A binder for this site on a DUF2384 domain-containing protein from the Alteromonas/Salinimonas group faces a problem of mixed chemistry. The target's helices and loops present aromatic and aliphatic side chains beside charged ones, and any polar group that a binder covers gives up water and needs something in return.

Target sequence: MILANNPPAVVMKAFTWAYEELGLTSTEAAQILGISERGLRETALVGFEVASVESELQISFIKMYHLLYAMSDGDNDALLDWFNHYNPHLDVVPKQACTNLPGICYVSDYLQSLQSEPATPVPSMVTNSPLEQNEPEMVAR

Starting minibinder, 91 residues: MSVKEWLREAVKKMEELLEKGEKEKMWILADSITDKIIELIRSGELSPEDKYLLREAMYLMAEAYAKSAIGDPDWKEIVKEVLNLIKKALQ

Backbone model:
């Protein structure tokens, strides 16, 4: 029996996908969770306890990635450029801020604020407005 | 069967399990649904809009699973939203 609880690995799978899409290594992802890289590998298919600190970090990171993907309108190069470079509005490099829960939430809150203000984008630090009023497709949320 | 067909059947089964209150079976199926969503997003077969819907479904499924474990009653409505997002992406 795996597990205190053979728990479904829903959160771990979503987290792994998100950090791989952001170009993080398993070492960097383990650092976000406060564990060793070996610890991350050993939990890859079984995950962490659902109410654990690790799961909270993972869910917050997944949310941050979702918001960044939306801001970048599916342009992975723009998304990676934004994540890896200093952002004067945040006064940090977002990847470096996303190494603990407060930093992940700080970046997420910023990204969420951008999506609330149509026509005033600062996405990717260039001029085009990838989130300008892309209405109804998100309505099913 | 195709990944899309598998997901359509999985959504129907998830709706049935949710109605019957079979939480343990639901979360086991949710684990497989997450695998298939990732497979489908990476296949290159989806429009950007459909990929966005499935990314949101993946995030919300993870959130619902965590809420269910701590007894937060919102998990049920979140699962319903997940299933609606998947159906919309598969239209």
């Amino acid at each position: 029996m795996i597990l205190a609880n053979n728990p479904p690995a829903v959160v771990m799978k979503a987290f792994t996908w998100a950090y791989e899409e952001l170009g993080l290594t398993s070492t960097e992802a383990a650092q976000i969770l406060g564990i060793s890289e070996r610890g991350l590998r050993e939990t890859a298919l079984v995950g962490f306890e659902v109410a654990s600190v690790e799961s909270e970090l993972q869910i917050s990171f997944i949310k941050m990635y979702h918001l960044l993907y939306a801001m970048s309108d599916g342009d992975n190069d723009a998304l990676l450029d934004w994540f890896n470079h200093y952002n004067p509005h945040l006064d940090v490099v977002p990847k470096q801020a996303c190494t603990n829960l407060p930093g992940i939430c700080y970046v997420s809150d910023y990204l969420q604020s951008l999506q609330s203000e149509p026509a005033t984008p600062v996405p990717s630090m260039v001029t085009n407005s990838p989130l300008e009023q892309n209405e109804p497709e998100m309505v099913a949320r | 069967m195709s990944v899309k067909e598998w997901l359509r059947e999985a959504v129907k089964k998830m709706e049935e399990l949710l109605e019957k209150g079979e939480k343990e079976k639901m979360w086991i199926l949710a684990d497989s649904i997450t695998d298939k969503i990732i497979e489908l997003i990476r296949s290159g077969e989806l429009s950007p809009e459909d990929k966005y819907l499935l990314r949101e479904a993946m995030y919300l499924m993870a959130e619902a699973y965590a809420k269910s474990a701590i007894g937060d009653p919102d998990w049920k409505e979140i699962v319903k939203e997940v299933l609606n997002l998947i159906k919309k992406a598969l239209q």

The structures and binding effects here are computed estimates that would need experiments to confirm them. Each mutant is made from, and compared with, the current lead, meaning the best binder so far.

## Mutant 1

Binder Pro48 has no stable contact with the target. Is Pro48Lys a predicted gain, a loss or neutral for binding?

Result: A predicted gain, and this becomes the current lead. Lys48 reaches target Asp73 and hydrogen-bonds to its backbone, probably benefiting from a length and positive charge that proline lacks.

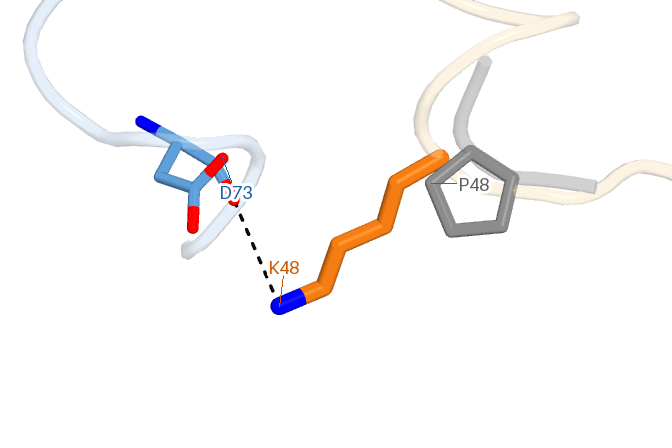
Pro48Lys is shown with the old side chain in gray, the new one in orange and target Asp73 in blue. These views use one predicted model apiece and draw its polar contacts as dashes; the discussion ignores those that don't recur across predictions.

## Mutant 2

Binder Trp27 rests on target Pro8, and binder Ile38 on target Trp17. Does Trp27Ile/Ile38Lys improve on the current lead's predicted affinity?

Result: No, predicted affinity is far poorer, and no reliable pose emerges. A charge against the target's tryptophan and a smaller cover for its proline could both be costly.

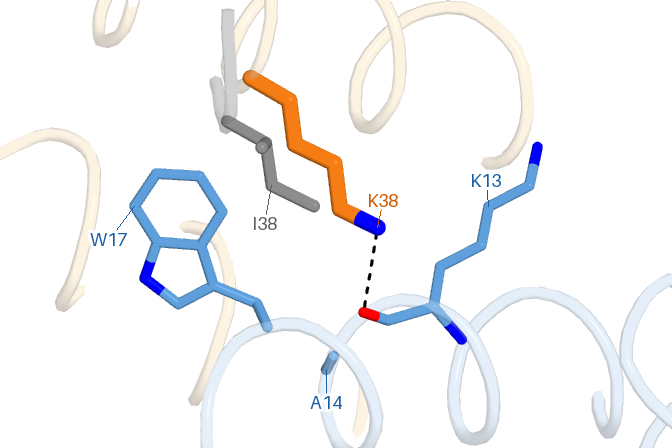
Ile38Lys appears beside target Lys13, Ala14 and Trp17.

## Mutant 3

Binder Glu56 touches target His66, while binder Met58 lies against target Ala14 and Trp17. Is Glu56Asn/Met58Trp expected to favor binding?

Result: No, it is predicted to be strongly unfavorable. Asn56 hydrogen-bonds to target His66, and Trp58 adds target Ala18 and Tyr65, so the contacts alone do not explain the drop. The bulky indole may crowd the helices.

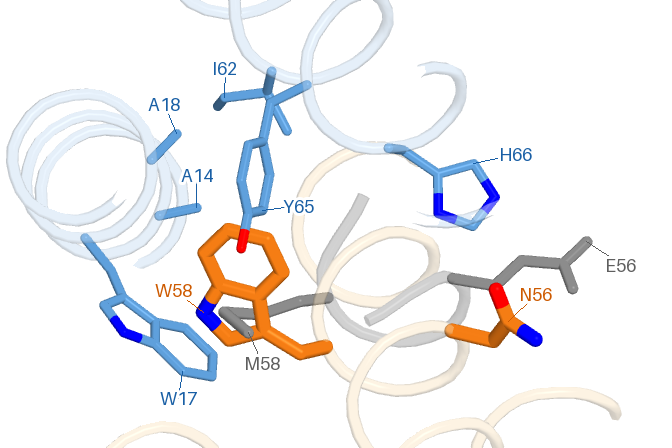
Glu56Asn/Met58Trp is drawn among target residues including Trp17, Tyr65 and His66.

## Mutant 4

Binder Tyr59 lies on target Ile62 and Lys63, and binder Ala62 meets target Val11. Which way does predicted binding move with Tyr59Gly/Ala62Gly?

Result: Sharply downward, with no dependable model of the complex. The glycines remove packing surface and probably loosen the binder's third helix.

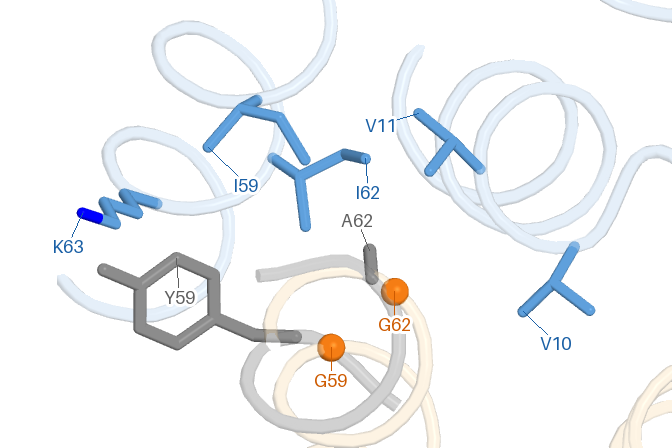
Tyr59Gly/Ala62Gly faces target Val10, Val11, Ile59, Ile62 and Lys63.

## Mutant 5

Binder Arg42 forms a salt bridge with target Glu20, and binder Tyr52 covers target His66, Tyr69 and Ala70. Is Arg42Val/Tyr52Glu predicted to be the better binder?

Result: No, it is predicted worse. Val42 makes no lasting contact, Glu52 keeps only target Tyr69, and binder Asp31 stops packing against target Lys13. The lost ion pair, the lost ring or both may be responsible.

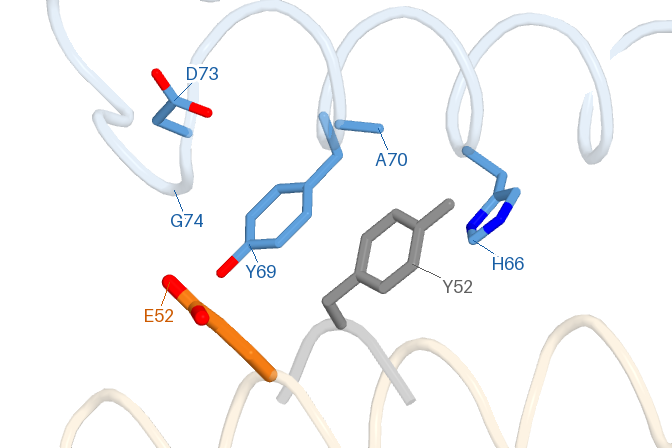
Tyr52Glu is shown near target His66, Tyr69, Ala70 and Asp73.

## Mutant 6

Binder Asp74, on the fourth helix, has no consistent target partner. How does Asp74Gln compare with the current lead in predicted affinity?

Result: It matches closely and is not kept. Gln74 also lacks a partner, which probably explains why removing the charge matters little.

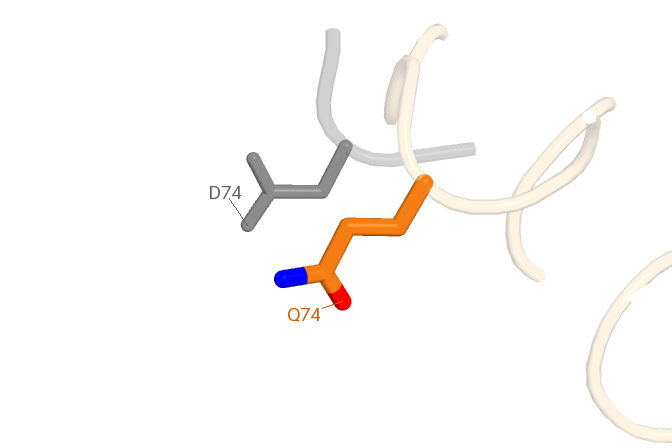
Asp74Gln appears with no target residue near enough to draw.

## Mutant 7

Binder Ile28 grazes target Pro8, and binder Asp35 forms a salt bridge with target Lys13. Should Ile28Met/Asp35Ile count as a gain, a loss or neutral in modelled binding?

Result: A modelled loss. Met28 settles onto target Pro8, and Ile35 still touches target Lys13 but cannot pair with its charge. Depriving that lysine of a polar partner may outweigh the added packing.

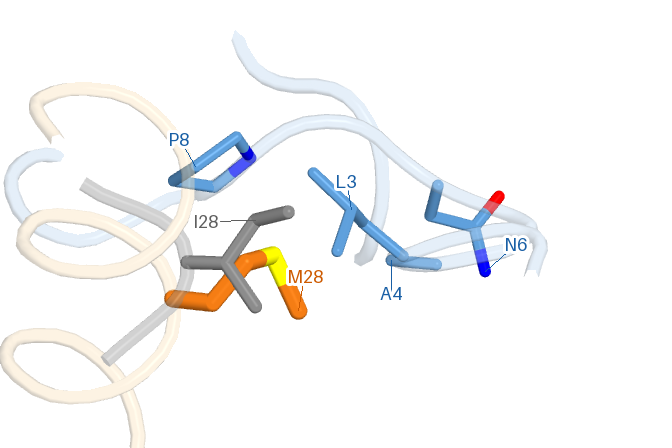
Ile28Met sits near target Leu3, Ala4, Asn6 and Pro8.

## Mutant 8

Binder Asp31 touches target Pro8, hydrogen-bonds to target Ala9's backbone and pairs with target Lys13. Binder Arg42 pairs with target Glu20. Does Asp31Glu/Arg42Val give better computed affinity than the current lead?

Result: No, computed affinity is poorer. Glu31 keeps its salt bridge but loses the backbone hydrogen bond and the proline contact, while Val42 finds no partner. Either mutation could explain the decline.

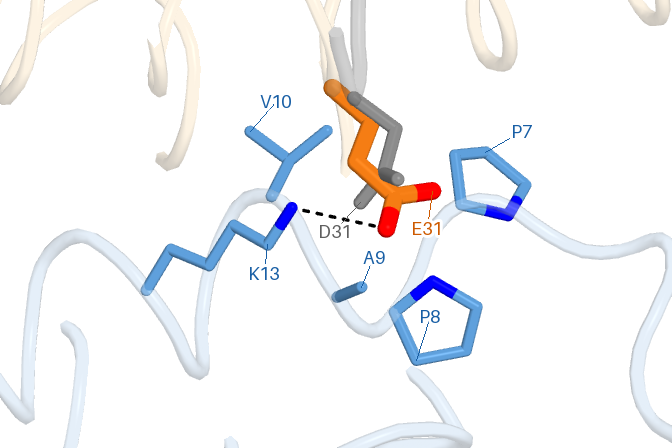
Asp31Glu is drawn with target Pro8, Ala9, Val10 and Lys13.

## Mutant 9

Binder Tyr52 contacts target His66, Tyr69 and Ala70, and binder Met58 contacts target Ala14 and Trp17. Would you expect Tyr52Met/Met58Arg to favor binding?

Result: No, the prediction is strongly unfavorable, and the binder cannot be placed with confidence. Arginine plausibly brings an unpaired charge into a nonpolar spot, though losing the tyrosine may also contribute.

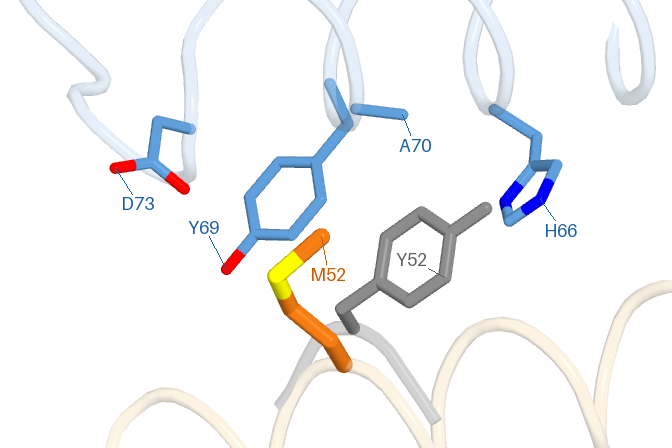
Tyr52Met appears alongside target His66, Tyr69, Ala70 and Asp73.

## Mutant 10

Binder Arg42 pairs with target Glu20, and binder Ala69 touches target Val50. In which direction does Arg42Asn/Ala69Ile shift modelled binding?

Result: Downward. Asn42 loses the salt bridge and only brushes target Trp17. Ile69 contacts target Val50, but binder Tyr65 no longer does, suggesting that the larger side chain merely displaces a neighbor.

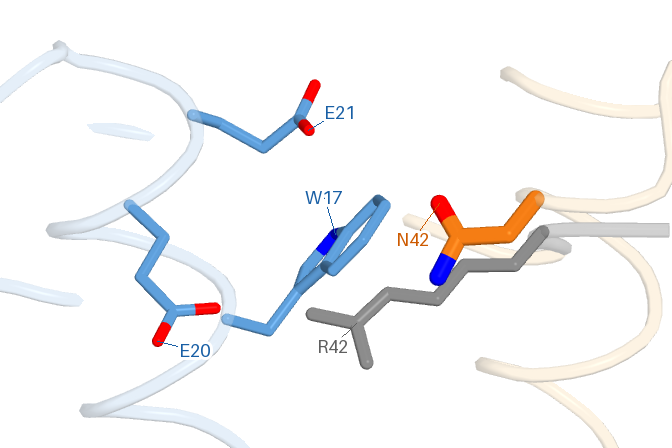
Arg42Asn is shown with target Trp17, Glu20 and Glu21.

## Mutant 11

Binder Arg55 lies against target Trp17 and Tyr69 and hydrogen-bonds to target Tyr65 and Tyr69. Binder Met58 touches target Ala14 and Trp17. Is Arg55Met/Met58Leu predicted to bind better?

Result: Yes, it is predicted far better and becomes the current lead. Met55 nestles against all three aromatic residues, Leu58 keeps target Trp17, and binder Ile38 gains contact with target Lys13. This aromatic patch may prefer a neutral chain to a charge that must shed water, even at the price of hydrogen bonds. Leucine also suits a helix, and neither mutation can be credited separately.

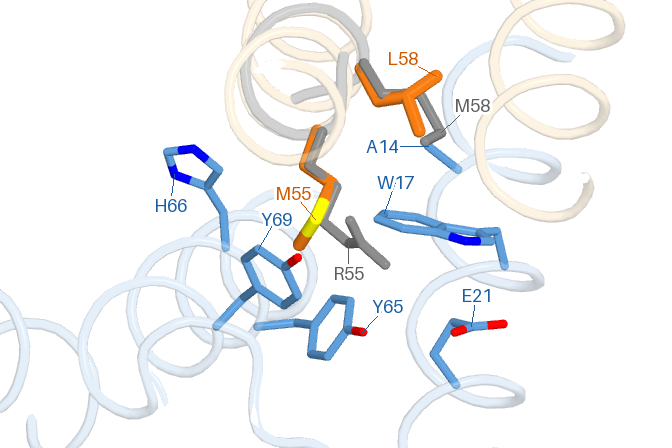
Arg55Met/Met58Leu sits among target residues including Trp17, Tyr65 and Tyr69.

## Mutant 12

Binder Asp31 engages target Pro8, Ala9 and Lys13, and binder Met55 meets target Trp17, Tyr65 and Tyr69. How does the expected affinity of Asp31Glu/Met55Arg compare with the current lead's?

Result: It is expected to fall short. Glu31 keeps both the hydrogen bond and the salt bridge, and Arg55 regains its tyrosine hydrogen bonds. Binder Tyr65 gains target Val10, but binder Thr34 and Ile38 lose target Lys13. The outcome fits a preference for methionine at position 55, although Glu31 may share the blame.

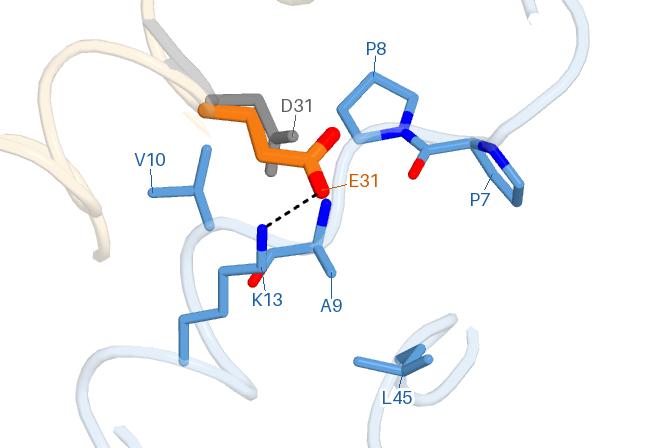
Asp31Glu appears near target Pro8, Ala9, Lys13 and Leu45.

## Mutant 13

Binder Ala30 just reaches target Val10, and binder Lys51 leans on target Tyr69. Is Ala30Val/Lys51His a gain, a loss or neutral for computed binding?

Result: A computed loss. Val30 packs against target Val10, and His51 adds a hydrogen bond to target Tyr69. These contacts do not explain the decline.

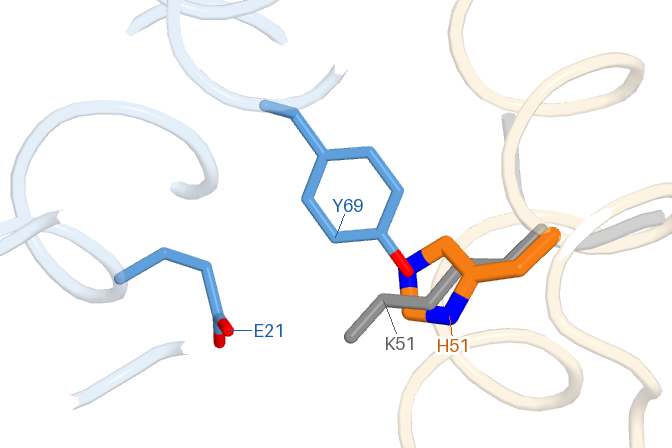
Lys51His is drawn beside target Glu21 and Tyr69.

## Mutant 14

Binder Ala62 sits against target Val11. Does Ala62Trp raise predicted affinity above the current lead's?

Result: No, predicted affinity is far poorer. Trp62 additionally reaches target Ile59 and some contacts appear elsewhere, but binder Tyr59 loses target Ile62. A large ring in a space suited to a methyl group probably disturbs the neighboring fit.

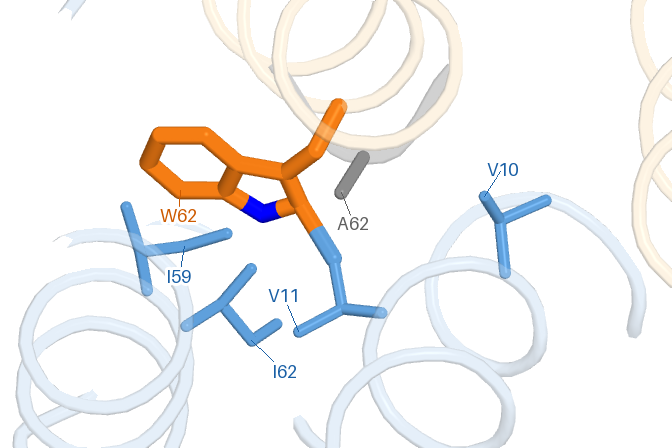
Ala62Trp faces target Val10, Val11, Ile59 and Ile62.

## Mutant 15

Binder Asp31 has polar links to target Ala9 and Lys13, and binder Leu58 rests on target Trp17. Is Asp31Phe/Leu58His a favorable change for modelled binding?

Result: No, it is modelled as highly unfavorable, and the pose is uncertain. Both mutations look mismatched, since phenylalanine cannot make aspartate's polar links and histidine puts polar atoms at a hydrophobic contact.

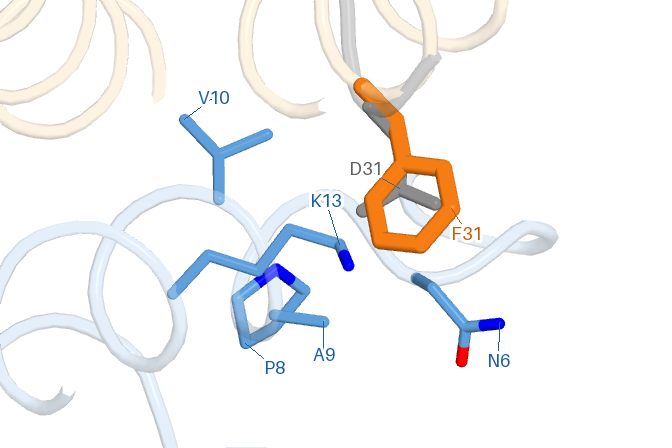
Asp31Phe is shown with target Pro8, Ala9, Val10 and Lys13.

## Mutant 16

Binder Asp74 still lacks a regular target contact. Where does predicted binding go with Asp74Gln, now that the current lead carries Met55 and Leu58?

Result: It stays about flat, and the current lead is unchanged. Binder Lys48 regains contact with target Asp73, but Gln74 itself remains unengaged.

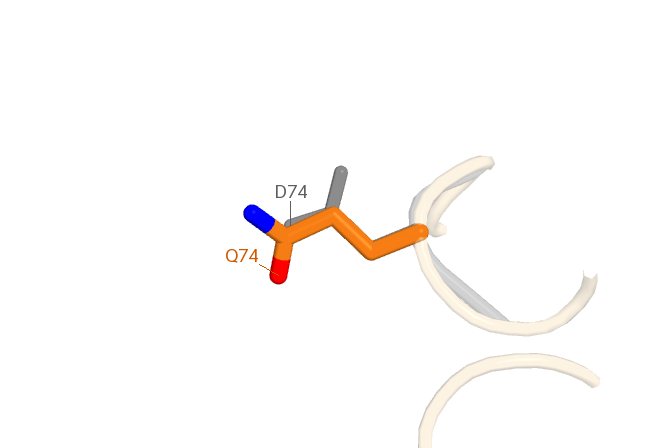
Asp74Gln is drawn without target residues, none being close enough.

## Mutant 17

Binder Glu56 lies against target His66, while binder Asp74 has no firm partner. Is Glu56Gly/Asp74Gln predicted to be the better binder?

Result: Yes, it is predicted better and becomes the current lead. The Gly56 backbone hydrogen-bonds to target His66, and Gln74 skims target Met125 and Val126. Binder Lys48, Tyr52 and Glu63 gain contacts with target Asp73, Ala119 and Ile59, respectively. Because Asp74Gln alone is neutral in this background, Glu56Gly is the likely cause, perhaps by letting the helix sit closer.

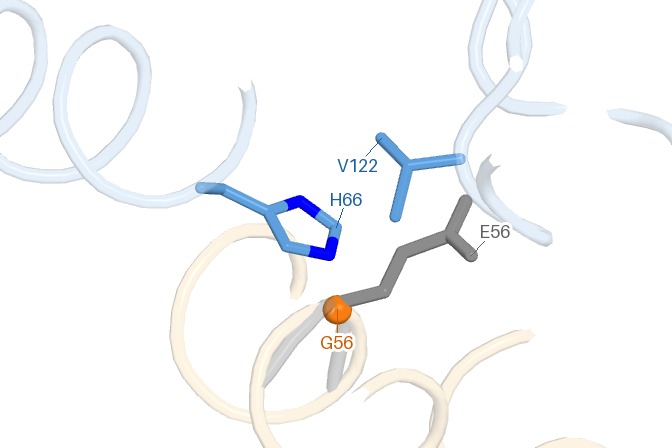
Glu56Gly appears with target His66 and Val122, the old binder overlaid on the new pose.

## Mutant 18

Binder Asp35 pairs with target Lys13, and binder Tyr59 touches target Ile59, Ile62, Lys63 and Val122. How does Asp35Thr/Tyr59Leu compare with the current lead in computed affinity?

Result: It matches closely and is not adopted. Thr35 replaces the salt bridge with a hydrogen bond, and Leu59 retains target Ile62 and Lys63. Each may preserve the essential chemistry, though opposing effects could also cancel.

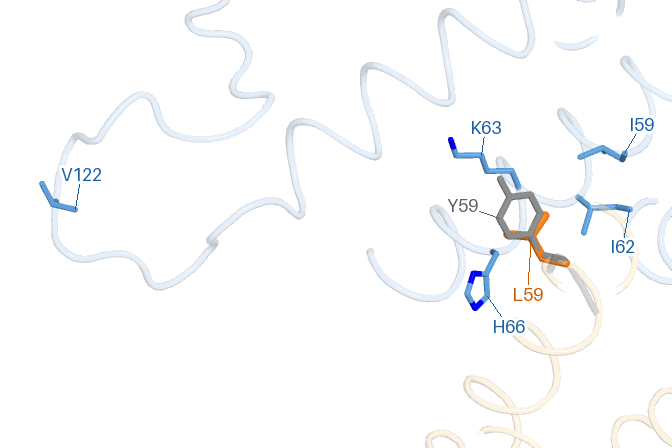
Tyr59Leu sits near target Ile59, Ile62, Lys63, His66 and Val122.

## What this target asks of a binder

The best design overall is mutant 17, which carries Pro48Lys/Arg55Met/Glu56Gly/Met58Leu/Asp74Gln and is predicted to bind far better than the start.

Final sequence: MSVKEWLREAVKKMEELLEKGEKEKMWILADSITDKIIELIRSGELSKEDKYLLMGALYLMAEAYAKSAIGDPQWKEIVKEVLNLIKKALQ

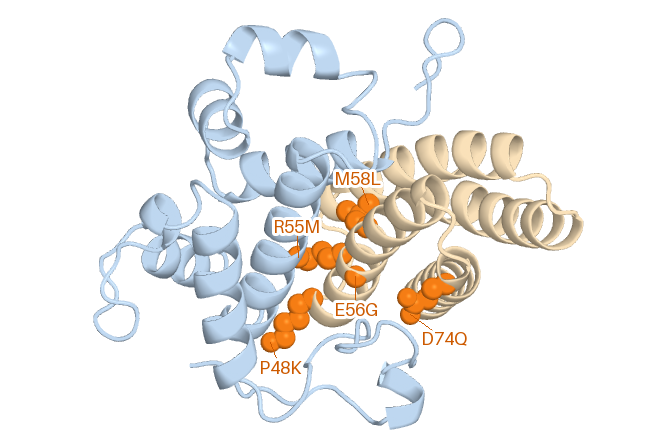
The whole final complex shows the target in pale blue and the binder in pale orange, with side chains that differ from the start as orange spheres.

The predictions favor a nonpolar center built from the binder's second and third helices. Binder Ile38, Ile41, Met55 and Leu58 gather around target Trp17, while binder Met55 and Tyr52 cover target His66 and Tyr69. Binder position 59 appears to need a substantial hydrophobic side chain, with tyrosine or leucine serving. Small residues are favored at binder positions 56 and 62, glycine and alanine respectively.

Around that center, the predictions favor polar partners for the target's charges. Binder Asp31 and an aspartate or threonine at position 35 meet target Lys13, binder Arg42 meets target Glu20 and Glu21, and binder Lys48 meets target Asp73. Binder position 74 seems indifferent between aspartate and glutamine.

The clearest thing to avoid is tryptophan's bulk at binder position 62. With less certainty, because the mutations come in pairs, the predictions also disfavor positive charge at binder positions 38, 55 and 58, rings at 58, glycines at 59 and 62, and removing the polar partners of target Lys13 and Glu20.